Side-chain preferences at an antibody interface with a DUF4351 protein

A proline at the start of a helix was the landmark of the site studied here, on the DUF4351 domain-containing protein of Thiohalocapsa marina. Beside it ran a short loop with exposed backbone, and an antibody Fv was modelled across both features. The structures and binding effects described, however plausible, were computed and never measured.

Target sequence: MTGFVARFTEQGRQQGETHLVLRQLNRRLGSVPDAYRQRIESLLVEQIETLGEDLLDFTGPADLEAWLARH

Starting antibody: VH: EVQLVQSGAEVKKPGSSVKVSCKASGYKFNPFVIHWVRQAPGQSLEWIGYIFTLLGVTDYNQKFKNRATLTVDNPTNTAYMELSSLRSEDTAFYYCVNSHETLYYWGQGTLVTVSS VL: DIQLTQSPSTLSASVGDRVTITCRASESISDNVINGLTWFQQKPGKAPKLLMYATDKLASGVPSRFSGSGSGTEFTLTISSLQPDDFATYYCQQSDFVRLSFGQGTKVEVK

Backbone model:
Amino acid sequence: MTGFVARFTEQGRQQGETHLVLRQLNRRLGSVPDAYRQRIESLLVEQIETLGEDLLDFTGPADLEAWLARH
Amino acid sequence: EVQLVQSGAEVKKPGSSVKVSCKASGYKFNPFVIHWVRQAPGQSLEWIGYIFTLLGVTDYNQKFKNRATLTVDNPTNTAYMELSSLRSEDTAFYYCVNSHETLYYWGQGTLVTVSS
Amino acid sequence: DIQLTQSPSTLSASVGDRVTITCRASESISDNVINGLTWFQQKPGKAPKLLMYATDKLASGVPSRFSGSGSGTEFTLTISSLQPDDFATYYCQQSDFVRLSFGQGTKVEVK
């Protein structure tokens, strides 16, 4: 019971943070292609949070690909 | 500054294919995007597609999706655009374009003439 | 994909004139931090050259007589006092992530 609730809450946090990061990427760069969106949707929460910090320094679409190649 | 040097002009028959090369200098192992854009004589610019040079991810304008193939050869810093099933309306200048930090650097263009 | 429509298609002008070229988008172009609208200048027999980026920023080496403005669906390029070097074709361009759209061009020619 406790493990089920923690897992459900973790999935909800992952989905919420992913949605926010995708909105932030869209605001900086435009509509993220499906291939990259699918990659981002599969990231671990720690990776999503790192992307959320790093995207503030992005200057173009190639920075997202470089980031994904390293993570 | 980035320099993009393209292969020379080509004359092709309908139904054949063409492969245009685009060699980049001033970059090594950089993540960047190469676009391909064409322009029929006296007409507007038309986007063909892009390729990310690091991971090789591509996408295309719907119009070209079944005929264009974009590739890169990272050891030589050369991008390629292949267009198949050529028709007379494919007669155009073909440009490779590097986009980096919202800036755009254009190759000199390659004239492809398709005639019977 | 966003379609860009420029007006006029051709513009006759004299040295010293104030020239305004309009670019209209089929959908609102989002105010993303990086992109906005791009302008290129092209002379016969040459590749296009970057003129303006991010709607209102001059590319390196571009004279200050060029200016850009706009938001949403309507954008303008202005040449405050046309010079002989400015007779050329001008293209607007929009980037949605890496998908490019181009206007059809505006030819500025000698009156």

Numbering is sequential along each chain. Antibody residues are marked heavy or light, and unmarked residues belong to the target.

In the starting model, light F97 lay between that proline, P61, and the stretch from L29 to P33, forming a backbone hydrogen bond with L29. Its neighbour, light D96, hydrogen-bonded to S31. From CDR-H2, heavy F52, L54, L55 and V57 together covered Y36 and the helical face running from P61 to A69. Each mutant was built on the best design so far.

The heavy E101D and light I34R replacements were predicted to hurt binding. The shorter acid still met T59, but arginine in CDR-L1 lost the isoleucine's packing and backbone hydrogen bond with R28, keeping only T59. Repulsion between the two arginines was a plausible cause, although neither replacement was tested alone. The starting design was retained.

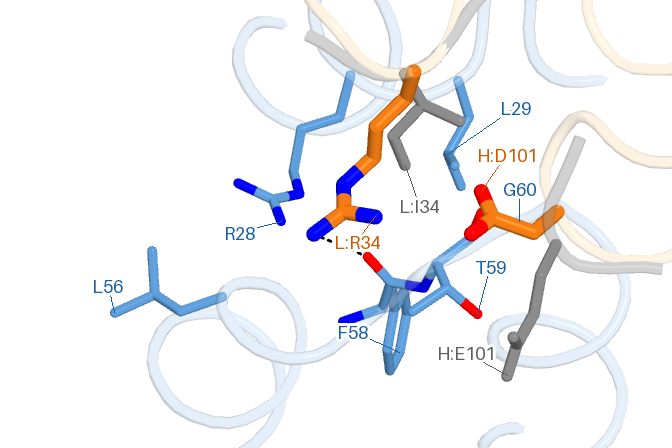
Light I34R and heavy E101D near target R28 and T59, with old side chains gray, new ones orange and target residues blue. In every panel, a dashed line is a polar contact in that particular model; the text follows the consensus of the predictions, so the two can differ.

The mutant carrying heavy F32L and T53Y with light F97V and V98D was a far worse predicted binder than the starting design. It could not be placed reliably on the target, so only the former contacts offered clues. Both heavy positions had been peripheral. In CDR-L3, valine probably could not fill the phenylalanine's space, while aspartate brought a charge to a position that had rested on nonpolar P61.

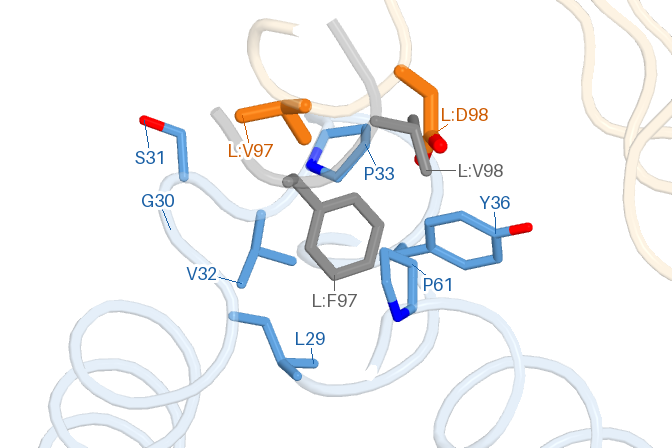
Light F97V and V98D beside target L29 to P33, Y36 and P61.

When the antibody was modified through heavy P31Y and L54R and light N35M and F97Y, its predicted affinity fell sharply, and no dependable complex emerged. Heavy P31 had lain against A62 and A66, and heavy L54 against E65, A66 and A69, where larger residues might fit poorly. Methionine lacked the amide with which light N35 had probably bonded to the L29 backbone, and tyrosine added a hydroxyl to the largely nonpolar surroundings of light F97.

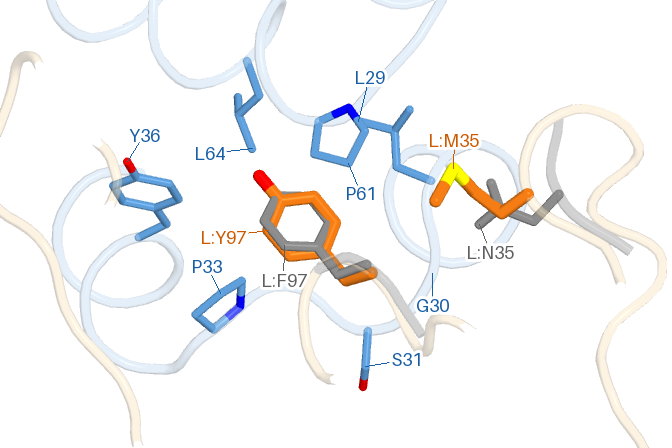
Light F97Y and N35M with target L29, P33, P61 and L64.

As for heavy F32H with light D31S, this mutant was predicted to bind more tightly, and it became the best design so far. Heavy F32 had grazed A62, and histidine grazed both A62 and E65. Serine gave up a marginal contact with R27, against which light N32 also ceased to pack. A more polar residue may have suited the edge of the interface at heavy 32, but the contacts did not explain the gain.

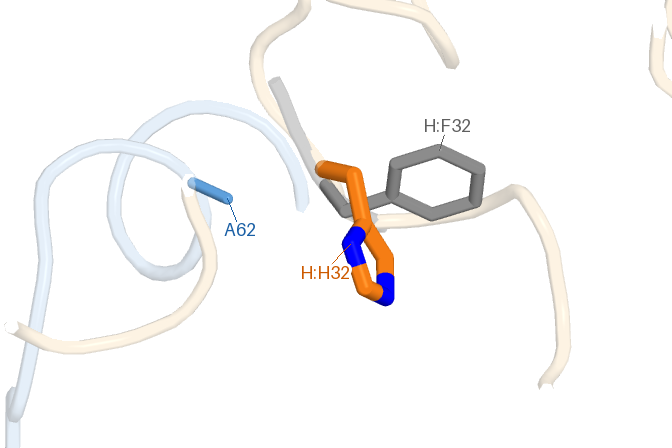
Heavy F32H next to target A62.

The heavy F52Y and L54I replacements were expected to harm binding severely, and the antibody's position became uncertain. Heavy F52 had rested against Y36, P61, A62 and E65, while heavy L54 had met E65 and A69 and made a backbone hydrogen bond to E65. Though both replacements were conservative, a close fit against the helix might not have accommodated an added hydroxyl or a branch nearer the backbone.

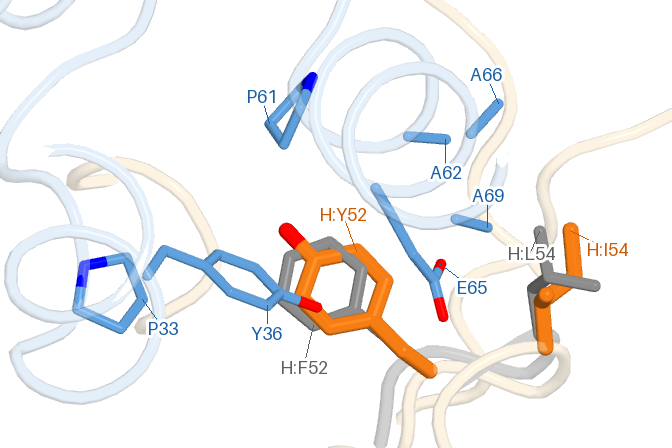
Heavy F52Y and L54I among target Y36, P61, E65 and A69.

The heavy H32K and light D96W mutant was modelled as a much poorer binder than the best design so far, with no trustworthy bound arrangement. Heavy H32 had only brushed the helix, whereas light D96 had hydrogen-bonded to both the backbone and side chain of S31. Tryptophan cannot accept hydrogen bonds as a carboxylate does, which made it the likelier cause.

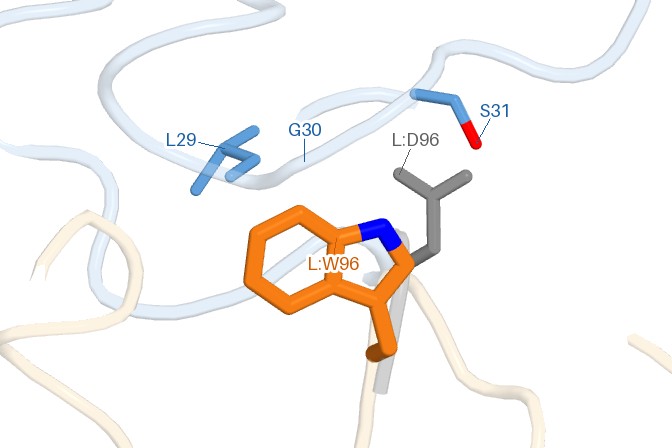
Light D96W beside target L29, G30 and S31.

With heavy F52Y and light F97W introduced, computed affinity dropped steeply. The model settled on no clear binding mode. Both phenylalanines had leaned on P61, and enlarging them may have crowded it. Heavy F52Y had now appeared in two poor mutants, though never by itself.

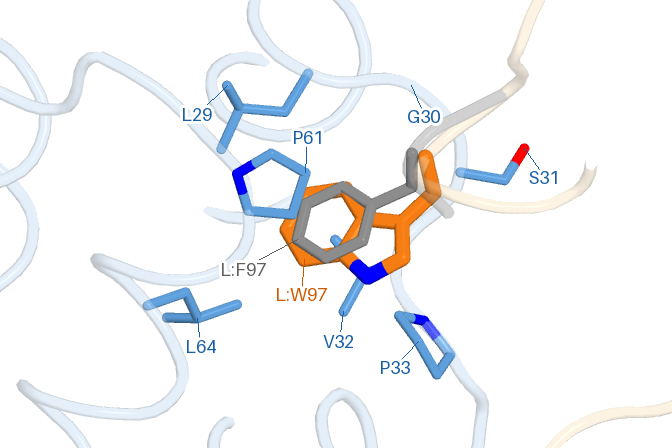
Light F97W with target L29 to P33, P61 and L64.

In the case of heavy V57I and light F97L, the antibody was predicted to bind far more loosely, and its placement was unresolved. Heavy V57 had contacted Y36, and isoleucine added little bulk. Leucine kept light 97 hydrophobic but removed the flat ring that had reached from the loop to P61 and L64, suggesting that shape mattered there as well.

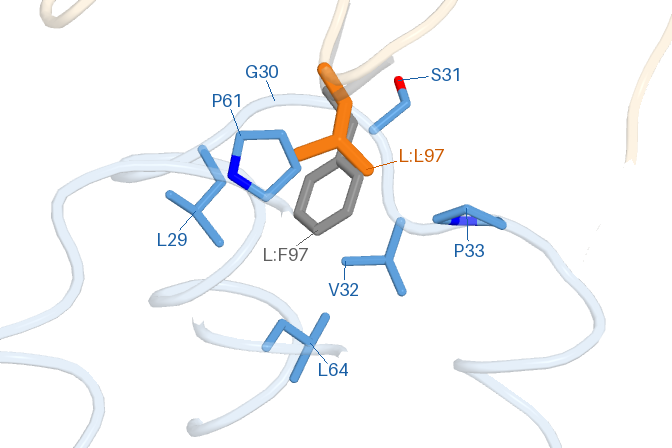
Light F97L with target L29, V32, P33, P61 and L64.

The light D96R and R99H replacements greatly weakened predicted binding. Arginine at light 96 merely skimmed L29 and S31, and the aspartate's hydrogen bonds to S31 were gone. Light 99 had no lasting target contact before or after. The exchange of a short hydrogen-bond acceptor for a long donor was therefore the simplest explanation, although an indirect effect of the histidine remained possible.

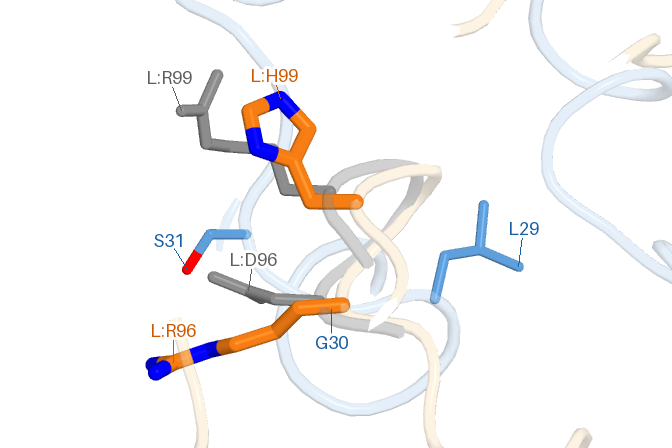
Light D96R and R99H with target L29, G30 and S31.

The mutant combining heavy T53I and E101L with light N32W and F97M was a far weaker predicted binder than the best design so far, and its contacts could not be assigned. Heavy T53 and light N32 had been marginal, and heavy E101 had lain against T59. Light F97 had been the most deeply engaged, and flexible methionine may have been a poor substitute for its rigid ring.

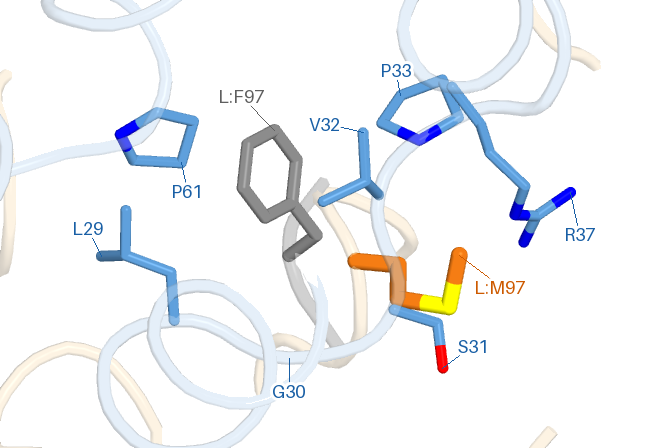
Light F97M, laid onto the earlier design's pose, near target L29 to P33 and P61.

After modification by heavy P31I and light F97Q, expected affinity declined greatly, leaving no credible model of the complex. Heavy P31 had sat against A66 and may also have stiffened CDR-H1. Glutamine offered a polar amide to the recess lined by L29, V32, P61 and L64, where burying it would probably have been costly.

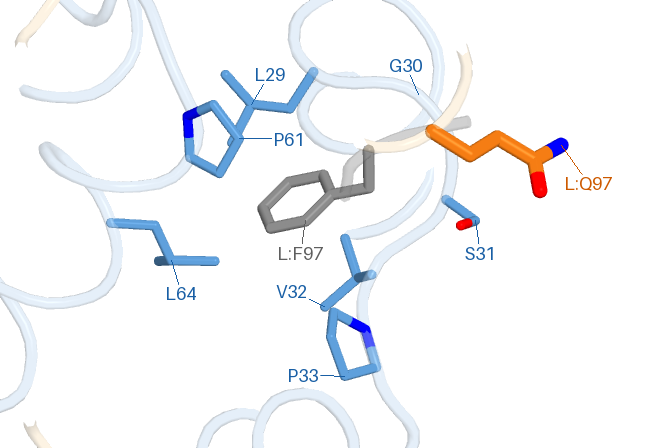
Light F97Q with target L29, V32, P61 and L64.

For heavy G56I together with light I34F, D96E and F97L, the prediction was much looser binding, with no well-defined orientation. Heavy G56 had scarcely reached E65, but light I34 had fitted against R28, L29 and T59. Glutamate preserved the charge of light D96, yet its extra length may have disturbed the bonds to S31. The simultaneous loss of the light F97 ring prevented any firm attribution.

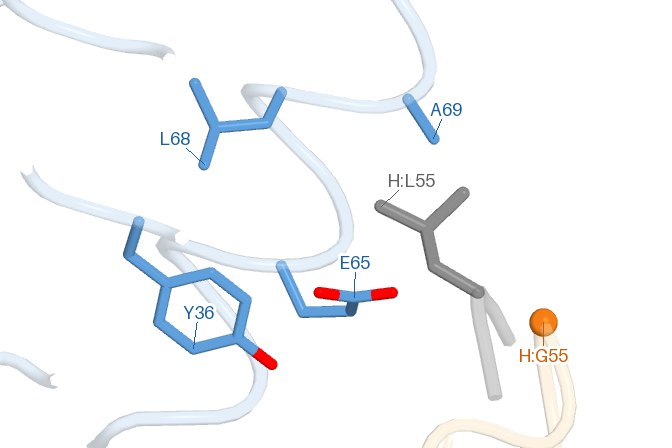
Heavy L55G near target Y36, E65, L68 and A69.



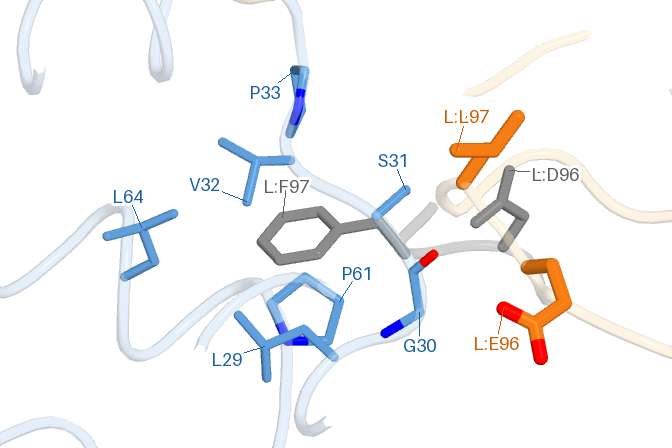
Light F97L and D96E with target L29, S31, P61 and L64.

The heavy H32N and T53V mutant was a better predicted binder than the best design so far, and both replacements were carried forward. Asparagine kept the faint contacts with A62 and E65, and valine kept that with E65. Nearby, heavy F52 gained contact with P33. A small adjustment of the heavy loops was a possible reason, since neither new side chain added packing of its own.

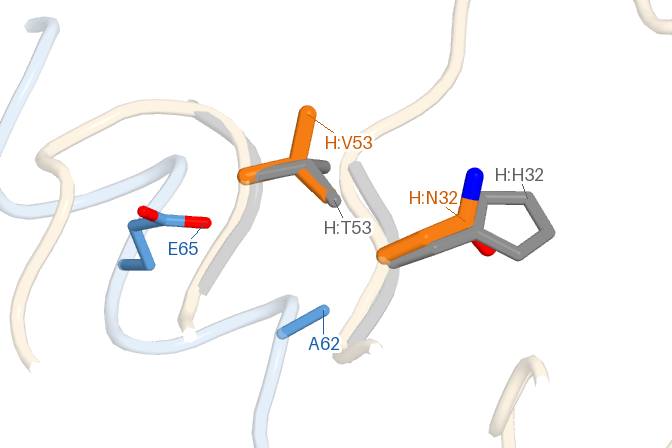
Heavy H32N and T53V beside target A62 and E65.

When heavy Y50R, V53T and T102H and light V98A were introduced, predicted affinity rose, and the mutant was kept. The three heavy positions lost their slight contacts with P33, E65 and T59, respectively, while light A98 still met P61. Heavy L54, V57 and H100 gained packing against A66, E65 and T59, respectively, but heavy F52 left P33 and Y36, and heavy L54 lost its backbone hydrogen bond to E65. The antibody seemed to have shifted, and no single replacement could be credited.

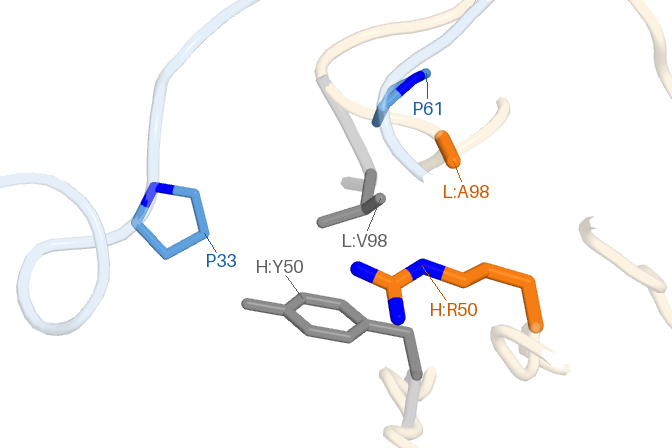
Light V98A and heavy Y50R with target P33 and P61.

This mutant was the best overall, with a confidently modelled interface and far better predicted binding than the start. It carried heavy F32N, Y50R and T102H and light D31S and V98A, with heavy 53 restored to threonine.

Final antibody: VH: EVQLVQSGAEVKKPGSSVKVSCKASGYKFNPNVIHWVRQAPGQSLEWIGRIFTLLGVTDYNQKFKNRATLTVDNPTNTAYMELSSLRSEDTAFYYCVNSHEHLYYWGQGTLVTVSS VL: DIQLTQSPSTLSASVGDRVTITCRASESISSNVINGLTWFQQKPGKAPKLLMYATDKLASGVPSRFSGSGSGTEFTLTISSLQPDDFATYYCQQSDFARLSFGQGTKVEVK

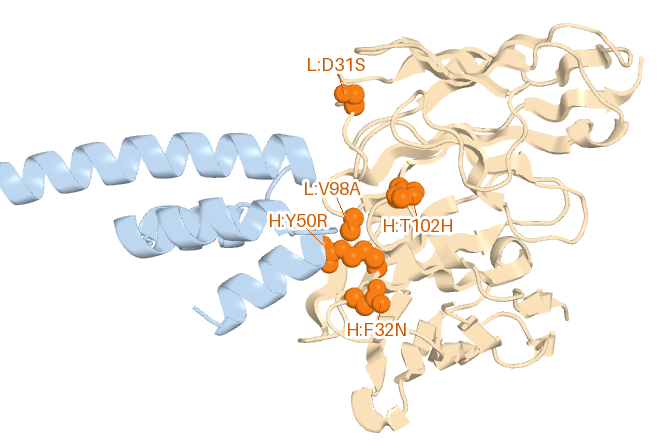
The final complex, with the target pale blue, the antibody pale orange and side chains that differ from the start as orange spheres.

Overall, the predictions favored phenylalanine at light 97, filling the recess beside P61 and bonding through its backbone to L29, and aspartate at light 96 to engage S31. Every mutant altering either fared far worse, though always alongside other replacements. They also favored a small nonpolar residue at light 98, isoleucine at light 34 beside T59, and hydrophobic heavy F52, L54, L55 and V57 along the helix. Support for the latter came from heavy V33M with L55G, tried just after the light F97Q mutant and predicted to bind far worse: methionine turned a glancing contact with P61 into packing, but glycine lost the leucine's contacts with Y36, E65 and A69. Added bulk, added polarity and lost packing in this core were generally best avoided, while the predicted gains came mostly from replacements around its rim.